Researcher: The target is the diversity-generating retroelement protein Avd, from Bacteria candidate phyla.
Its sequence: MERAEVPILKKTIELYKTYYNFLELFPKKDKYALGAKCEEYIIAVLELLLETSYLPKEAKRPILLAANNKFETLKIFIRVLRELKILDQKKYLTLQTTIQEIGRMFGGWIKTL
The starting antibody Fv, each chain numbered sequentially from its first residue: VH: QVQLQESGGGLVNLGGSMTLSCVASGFTFDNYIMSWVRQTPEKTLELVAAIRSPTGVAYYPDTLKGRVTISRDNAKKTLYLQMSSLNFEDTALYYCARFRSLRPELTYWGQGTTVTVSS VL: DIELTQSPPSLPVSLGDQVSISCRSSQSLLDRFGDNSLHWYLQKPGQSPKLVIYKASNRASGVPDRFSGSGSGTDFTLKISRVAAEDLGLYFCSQILQYPYTFGSGTKLEIK

This is the structural model for those sequences.
């Protein structure tokens, strides 16, 4: 039995693992500033998504909306990393592929609640 | 720098009530699960309560349910613990703690506030 | 609840000794990332707990290399190769894999 949260959770874990590896390569200044902020938001999204697995369907909507709001904030910060050239274009596009999939999953899941 | 400052401890009568506070700074408070952990005079560490953000979903151990309430005010970056029907086993040093399970090295503990239950 | 059984409860030592502290979990502490959610703290007198080892084997920032952690799944060990005066105090293992978060009963490292 596969719940609606399983695909988005798997993709968000993939995002975290990919980002974690890129973060290791950031200049020290950026790693502990905007780099760490992005990691903090990915973890916050993961924690909210994990919480949905303990709740009945009717109670999932507020948590999912909260996770989506944090995810939208994360997308802005990731774009800033590209604009500041902390992420090169190749690394940015790698993250964007996963980010776009997660965004579609949020949109689809929120509509069913 | 991350800081957690507890307050509100002191002497309290058996059966009494009290509220502990923890003021947080130096991090995005609403991105973290916040917890109260107590250390008994025998030095045993016990989770008292935890609260998620932004949902406000709380966890309590079965032995404390109905007697404690954890809450948070994200605008004030403050964590609260309300305790009632206090007994001698509630005498402990109460820590405010920030746990992050995926990055446990980012865990921080306050200095604690002492609660002493007397007759 | 995940029960952590820690031994020994007390370790009287001479400075320079090598010591080991054991922590056994009632169930596996491997998380979804393949990391062990078993962490070691040192609490010095009058202080709050400070992280020494996280995810079974990683030294926290500022922790000297005489500290090492090992183990996986349910059985974990903290080793101190040459005990220094600053290493004395109360050691706890801890898991934050699932609620309730739980702690070992502690091991007091003290001078003979």
């Amino acid at each position: 039995m596969e719940r609606a949260e399983v695909p988005i959770l798997k993709k968000t874990i993939e995002l975290y693992k990919t980002y974690y590896n890129f973060l290791e390569l950031f200049p020290k200044k950026d790693k502990y500033a905007l780099g760490a902020k992005c990691e903090e938001y990915i973890i916050a999204v993961l924690e909210l998504l994990l919480e949905t697995s303990y709740l009945p369907k009717e109670a999932k909507r507020p948590i999912l909306l909260a996770a989506n709001n944090k995810f939208e904030t994360l997308k802005i910060f990731i774009r800033v990393l590209r604009e500041l050239k902390i992420l090169d274009q190749k690394k940015y596009l790698t993250l964007q592929t996963t980010i776009q999939e997660i965004g579609r999953m949020f949109g689809g899941w929120i509509k069913t609640l | 720098q991350v800081q957690l400052q507890e307050s509100g401890g002191g002497l309290v009568n058996l059966g009494g009530s009290m509220t502990l506070s923890c003021v947080a700074s130096g991090f995005t408070f609403d991105n973290y699960i916040m917890s109260w952990v107590r250390q008994t005079p025998e030095k045993t560490l016990e989770l008292v309560a935890a609260i998620r953000s932004p949902t406000g979903v709380a966890y309590y151990p079965d032995t404390l349910k109905g007697r404690v309430t954890i809450s948070r005010d994200n605008a004030k970056k403050t964590l609260y613990l309300q305790m009632s029907s206090l007994n001698f086993e509630d005498t402990a040093l109460y820590y405010c703690a920030r746990f992050r399970s995926l990055r446990p090295e980012l865990t921080y503990w306050g200095q604690g506030t002492t609660v002493t239950v007397s007759s | 609840d995940i029960e952590l059984t820690q031994s020994p409860p007390s370790l009287p030592v001479s400075l320079g000794d090598q010591v080991s502290i054991s922590c056994r979990s009632s169930q596996s502490l491997l998380d979804r990332f393949g990391d062990n959610s078993l962490h070691w703290y040192l609490q010095k007198p009058g202080q709050s707990p400070k992280l020494v080892i996280y995810k079974a084997s990683n030294r926290a920032s500022g922790v000297p290399d005489r500290f090492s952690g090992s183990g996986s799944g349910t059985d974990f060990t903290l080793k101190i190769s040459r005990v220094a005066a600053e290493d004395l105090g109360l050691y706890f293992c801890s898991q934050i894999l699932q609620y309730p978060y739980t702690f070992g009963s502690g091991t007091k490292l003290e001078i003979k």
All structures and binding effects discussed here are computed predictions, not laboratory measurements. The first design combines two heavy-chain substitutions, D30T in CDR-H1 and L102K in CDR-H3. How does it fare?

Modeller: It comes out far behind the starting design in the prediction, so neither substitution is kept. In the starting design, heavy-chain Asp30 forms a salt bridge with target Lys70, and heavy-chain Leu102 rests against target Ile43. With both residues changed, the model no longer settles on a dependable docked arrangement. Threonine has no charge to offer Lys70, and lysine puts a charge where an oily side chain met isoleucine. Either loss could matter, and the pair can't be separated.

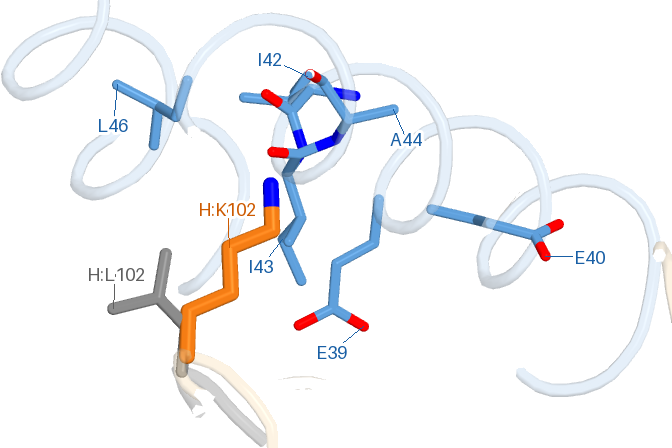
Heavy-chain L102K, old side chain in gray and new one in orange, near target residues Glu39, Glu40, Ile43 and Leu46 in blue. Dashes in these pictures mark polar contacts in a single prediction; the text goes by what most predictions agree on, which may be fewer bonds.

Researcher: Next come heavy-chain Y32I in CDR-H1 and L102I in CDR-H3, together. Leucine to isoleucine looks mild. What happens?

Modeller: Computed binding goes down sharply, and the starting design remains the running best. Heavy-chain Tyr32 sits against target Glu40, while Leu102 again meets Ile43. No reliable arrangement is predicted for the double variant. Isoleucine at 32 lacks tyrosine's aromatic ring and hydroxyl, which may weaken the contact with a polar glutamate. L102I keeps the oily character, so its share in the loss is unclear.

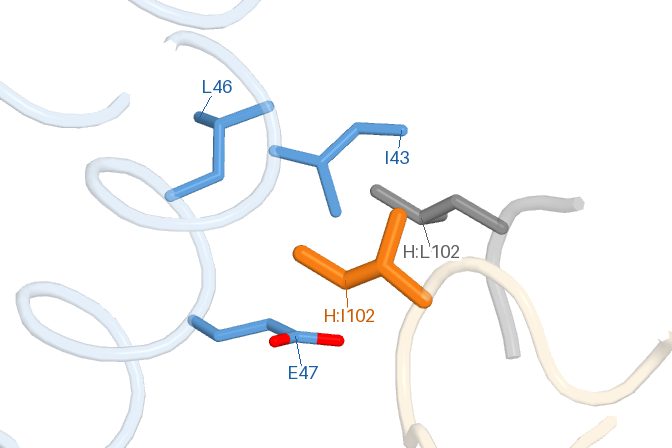
Heavy-chain L102I beside target residues Ile43, Leu46 and Glu47.

Researcher: What about heavy-chain T28S in CDR-H1 with R100N in CDR-H3?

Modeller: Far behind again, and nothing is carried forward. Thr28 hydrogen-bonds to target Lys37. Arg100 makes a salt bridge with target Glu47 and also lies along Ile43. The model finds no trustworthy placement once both change. Serine keeps a hydroxyl, whereas asparagine gives up arginine's positive charge, so R100N is the likelier culprit, though the design doesn't isolate it.

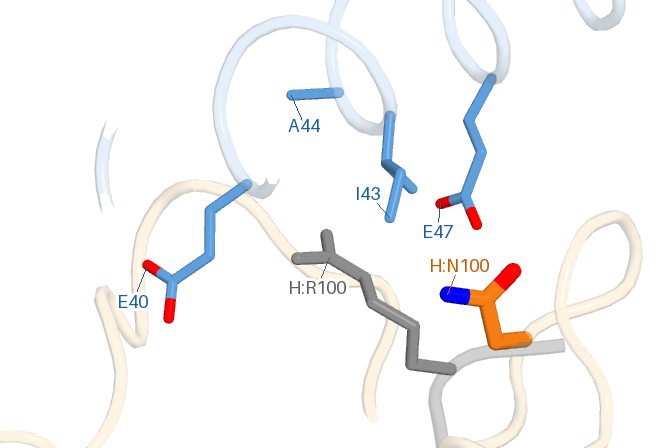
Heavy-chain R100N with target residues Glu40, Ile43, Ala44 and Glu47.

Researcher: Now a single substitution in CDR-H2, heavy-chain V57L. Does one extra carbon change anything?

Modeller: Hardly: the prediction puts it level with the running best, which keeps Val57. Valine touches target Glu51, and leucine does the same. Both are oily and similar in size, which fits the flat result.

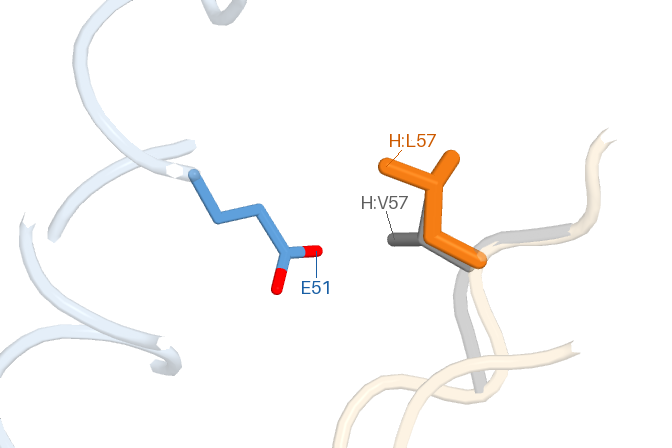
Heavy-chain V57L next to target residue Glu51.

Researcher: The next design pairs heavy-chain M34I in CDR-H1 with light-chain Y99F in CDR-L3. Neither original residue has a steady contact with the target. Can such positions matter?

Modeller: Here they seem to, because the design comes out ahead in the prediction. Both substitutions are kept, and this is the new running best. Heavy-chain Ile34 still has no steady target contact, but light-chain Phe99 now lies against target Tyr54, a plausible pairing of aromatic rings.

The rest of the interface shifts too. Heavy-chain Arg52 gains contacts with Leu48 and Ile63, and Val57 reaches Pro62. In exchange, Thr28 loses its hydrogen bond to Lys37, Asn31 its contact with Glu40, and Pro54 its contact with Ala66. Which substitution drives the gain can't be told.

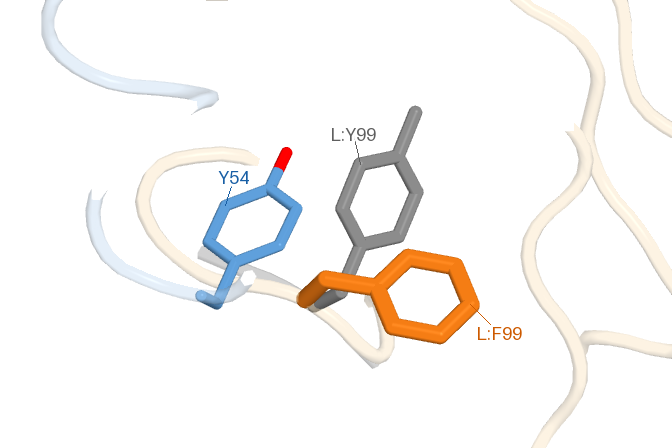
Light-chain Y99F near target residue Tyr54, with the old binder laid onto the new pose.

Researcher: On that background, heavy-chain R103N in CDR-H3 is tried alone. What does Arg103 do, and can asparagine stand in?

Modeller: Asparagine can't, according to the model: the design falls far behind, and Arg103 stays. In the running best, Arg103 forms a salt bridge with target Glu40 and lies against Ile43. The variant has no dependable predicted arrangement. Asparagine is shorter and uncharged, so losing the attraction to an acidic residue is the probable reason.

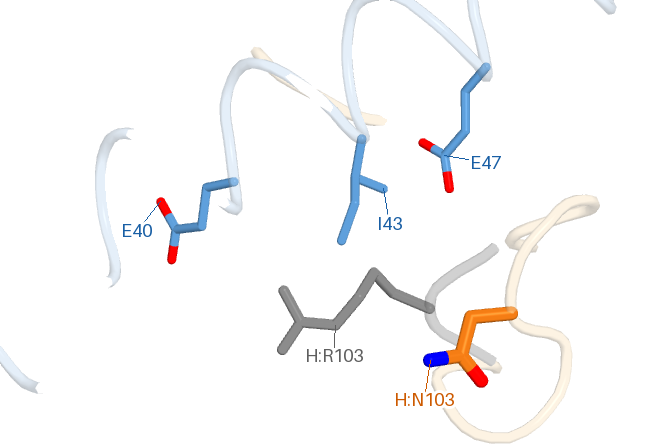
Heavy-chain R103N with target residues Glu40, Ile43 and Glu47.

Researcher: And heavy-chain R52H in CDR-H2 together with light-chain F99V in CDR-L3?

Modeller: Computed binding goes down by a large margin, so both originals remain. Arg52 pairs its charge with target Glu51 while touching Leu48 and Ile63; light-chain Phe99 covers Tyr54. Histidine is shorter and usually mostly neutral, and valine has no aromatic ring. Either change might hurt, and with no settled arrangement predicted, the contacts can't apportion the blame.

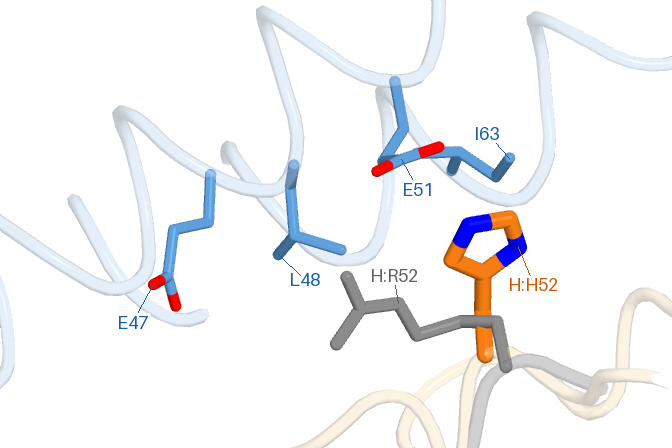
Heavy-chain R52H among target residues Glu47, Leu48, Glu51 and Ile63.

Researcher: Then heavy-chain R52Q, by itself, should be informative. Glutamine is long and polar but neutral.

Modeller: It is: the design still lands far behind the running best, and Arg52 is retained. This time the interface can be read. Gln52 touches target Leu48 and Glu51 and even hydrogen-bonds to Glu51, but the salt bridge is gone, as is the contact with Ile63. Heavy-chain Tyr59 also loses its contact with Leu55. The inference is that a neutral hydrogen bond doesn't replace arginine's charge here.

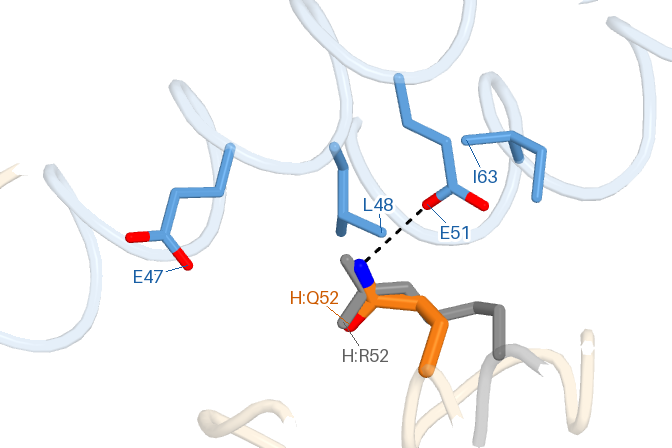
Heavy-chain R52Q among target residues Glu47, Leu48, Glu51 and Ile63.

Researcher: Heavy-chain I33Y, in CDR-H1, is next. Would a larger aromatic residue find more to hold?

Modeller: No, the design drops far behind, and Ile33 stays. Isoleucine makes only a fleeting contact with target Glu51, so lost contacts don't explain the size of the fall. Tyrosine's extra bulk may not be accommodated, but that is a guess, since the model gives no firm arrangement to inspect.

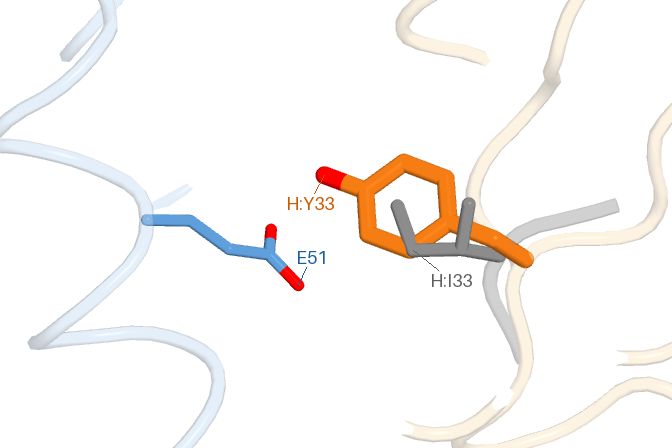
Heavy-chain I33Y near target residue Glu51.

Researcher: On the light chain, R32Y in CDR-L1 swaps a charge for an aromatic ring. Which suits this spot?

Modeller: The ring does: this design comes out ahead, and light-chain Tyr32 joins the running best. Arg32 touches only target Ile13, whereas Tyr32 reaches Leu9, Ile13 and Leu50. Those neighbours are all oily, so an aromatic side chain probably suits them better than a charged one.

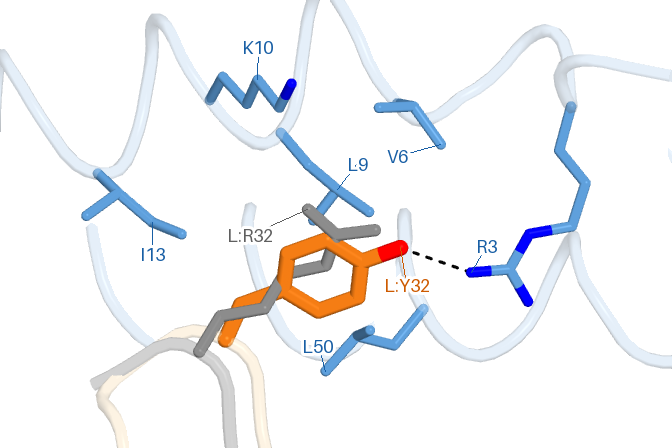
Light-chain R32Y with target residues Val6, Leu9, Ile13 and Leu50 among those drawn.

Researcher: Now heavy-chain Y59F in CDR-H2 with light-chain L97P in CDR-L3. The first removes just a hydroxyl. Is it missed?

Modeller: Possibly. The design comes out behind, though not drastically, and neither substitution is kept. Heavy-chain Tyr59 hydrogen-bonds to target Glu51 and touches Glu51, Tyr54 and Leu55. Phe59, which can't make that hydrogen bond, keeps Leu55 and adds Ala59. Light-chain Leu97 only grazes Leu50 and Tyr54, while Pro97 sits more firmly on Tyr54.

Elsewhere, heavy-chain Arg100 and Arg103 both lose salt bridges with Glu40, and Ser101 exchanges a backbone hydrogen bond to Glu47 for contacts with Glu51. Heavy-chain Lys65 gains a salt bridge with Glu58. The two substitutions aren't separated.

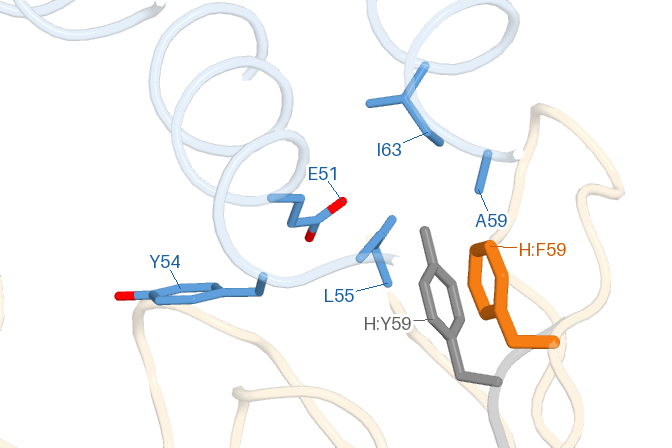
Heavy-chain Y59F with target residues Glu51, Tyr54, Leu55 and Ala59 among those drawn.

Researcher: Heavy-chain L106Q, near the end of CDR-H3, comes alone. Leu106 has no steady target contact. Does a polar residue there help?

Modeller: The prediction calls it a tie, so the running best keeps Leu106. Gln106 makes only passing contact with target Glu40. Heavy-chain Arg103 picks up a salt bridge with Glu39, yet this brings no overall gain.

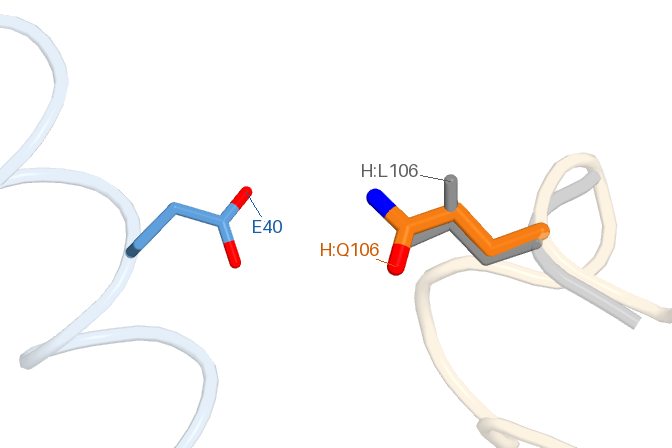
Heavy-chain L106Q near target residue Glu40.

Researcher: Back to heavy-chain position 102, this time with L102F alone. Lysine and isoleucine were tried there only in pairs. What does phenylalanine do?

Modeller: It puts the design ahead, and Phe102 is carried forward. Leu102 in the running best touches target Leu46, Glu47 and Leu50, with a backbone hydrogen bond to Glu47. Phe102 keeps all of that, and its larger oily surface may fill the site better.

Around it, heavy-chain Ile33 gains contact with Glu51 and Val57 with Leu55, while light-chain Tyr32 lets go of Leu50.

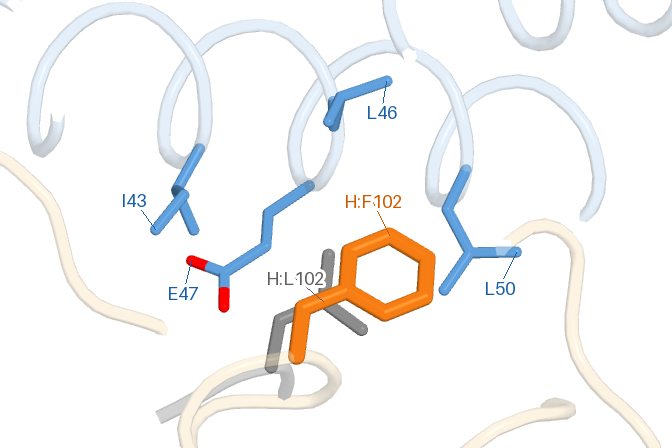
Heavy-chain L102F with target residues Ile43, Leu46, Glu47 and Leu50.

Researcher: Next, heavy-chain S101T joins L106Q, both in CDR-H3. L106Q was neutral alone. Does the pair differ?

Modeller: It does: computed binding goes up, and both substitutions enter the running best. Ser101 offers a backbone hydrogen bond to target Glu47; Thr101 instead touches Leu50, perhaps through its added methyl group. Gln106 has no steady target contact.

Heavy-chain Arg103 gains a salt bridge with Glu39, and light-chain Tyr101 a hydrogen bond to Tyr54, while Ile33 loses Glu51. The earlier tie for L106Q hints that S101T matters more, but that test was on a different background.

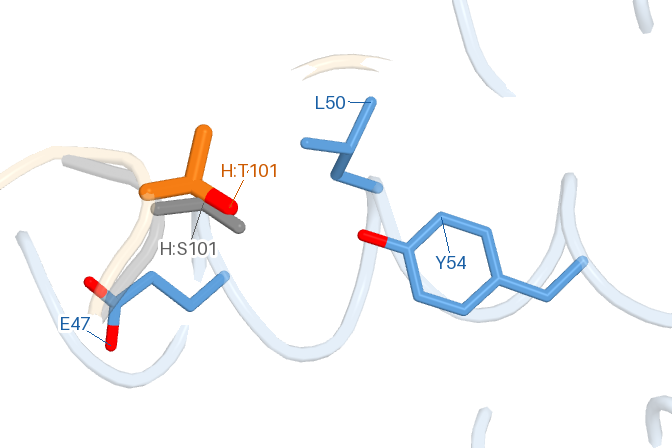
Heavy-chain S101T with target residues Glu47, Leu50 and Tyr54.

Researcher: And heavy-chain R52L in CDR-H2 with F102Y in CDR-H3?

Modeller: The design falls far behind, so Arg52 and Phe102 stay. Tyr102 keeps every contact Phe102 had, including the backbone hydrogen bond to target Glu47. Leu52 touches Leu55 and Ile63 but can't form the salt bridge with Glu51. Since R52Q alone also fell far behind, the lost charge is the likelier cause, though F102Y isn't cleared.

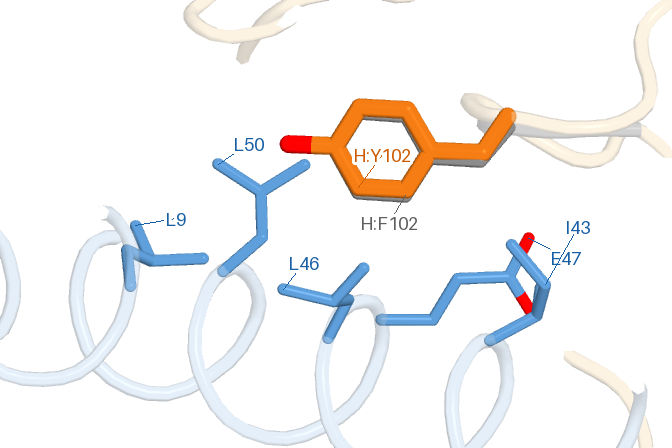
Heavy-chain F102Y with target residues Leu9, Ile43, Leu46, Glu47 and Leu50.

Researcher: So which design is the overall best?

Modeller: The one that brought in S101T and L106Q. Relative to the start, it carries heavy-chain M34I, S101T, L102F and L106Q, and light-chain R32Y and Y99F. It is predicted to bind far better than the starting design, with a confidently modelled interface.
Final sequence: VH: QVQLQESGGGLVNLGGSMTLSCVASGFTFDNYIISWVRQTPEKTLELVAAIRSPTGVAYYPDTLKGRVTISRDNAKKTLYLQMSSLNFEDTALYYCARFRTFRPEQTYWGQGTTVTVSS VL: DIELTQSPPSLPVSLGDQVSISCRSSQSLLDYFGDNSLHWYLQKPGQSPKLVIYKASNRASGVPDRFSGSGSGTDFTLKISRVAAEDLGLYFCSQILQFPYTFGSGTKLEIK

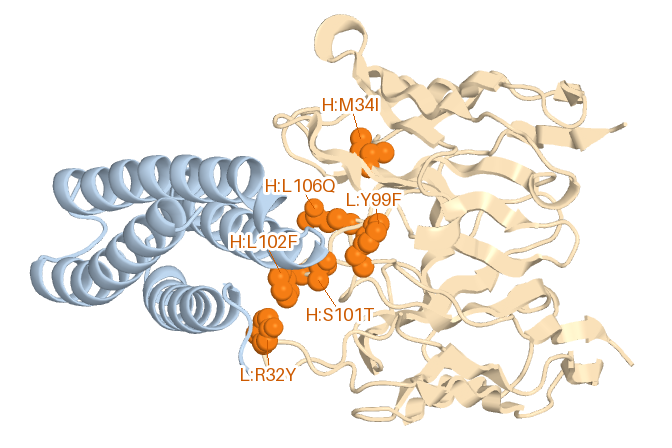
The whole final complex, with the target in pale blue, the binder in pale orange and the side chains that differ from the start as orange spheres.

Researcher: What, then, does this target want from a binder?

Modeller: The predictions favor positive charge facing its acidic helices, with oily and aromatic side chains filling in around it.

On the heavy chain, keep arginine at 52 for Glu51 and at 103 for Glu39 and Glu40; neutral replacements tested alone at each fell far behind. Arginine at 100, facing Glu40 and Glu47, looks similar, but was tested only in a pair. Position 102 favors phenylalanine over leucine beside Leu46 and Leu50; lysine, isoleucine and tyrosine there all came in losing pairs. Keep Ile33, since tyrosine is strongly disfavored. Tyr59, with its hydrogen bond to Glu51, is worth keeping, with less certainty.

On the light chain, an aromatic residue at 32 suits Leu9 and Ile13 better than arginine does. Phenylalanine at 99, against Tyr54, belongs to a winning pair, so its own share is unproven.

Avoid giving up arginines that face glutamates, even for side chains that preserve some of the contacts.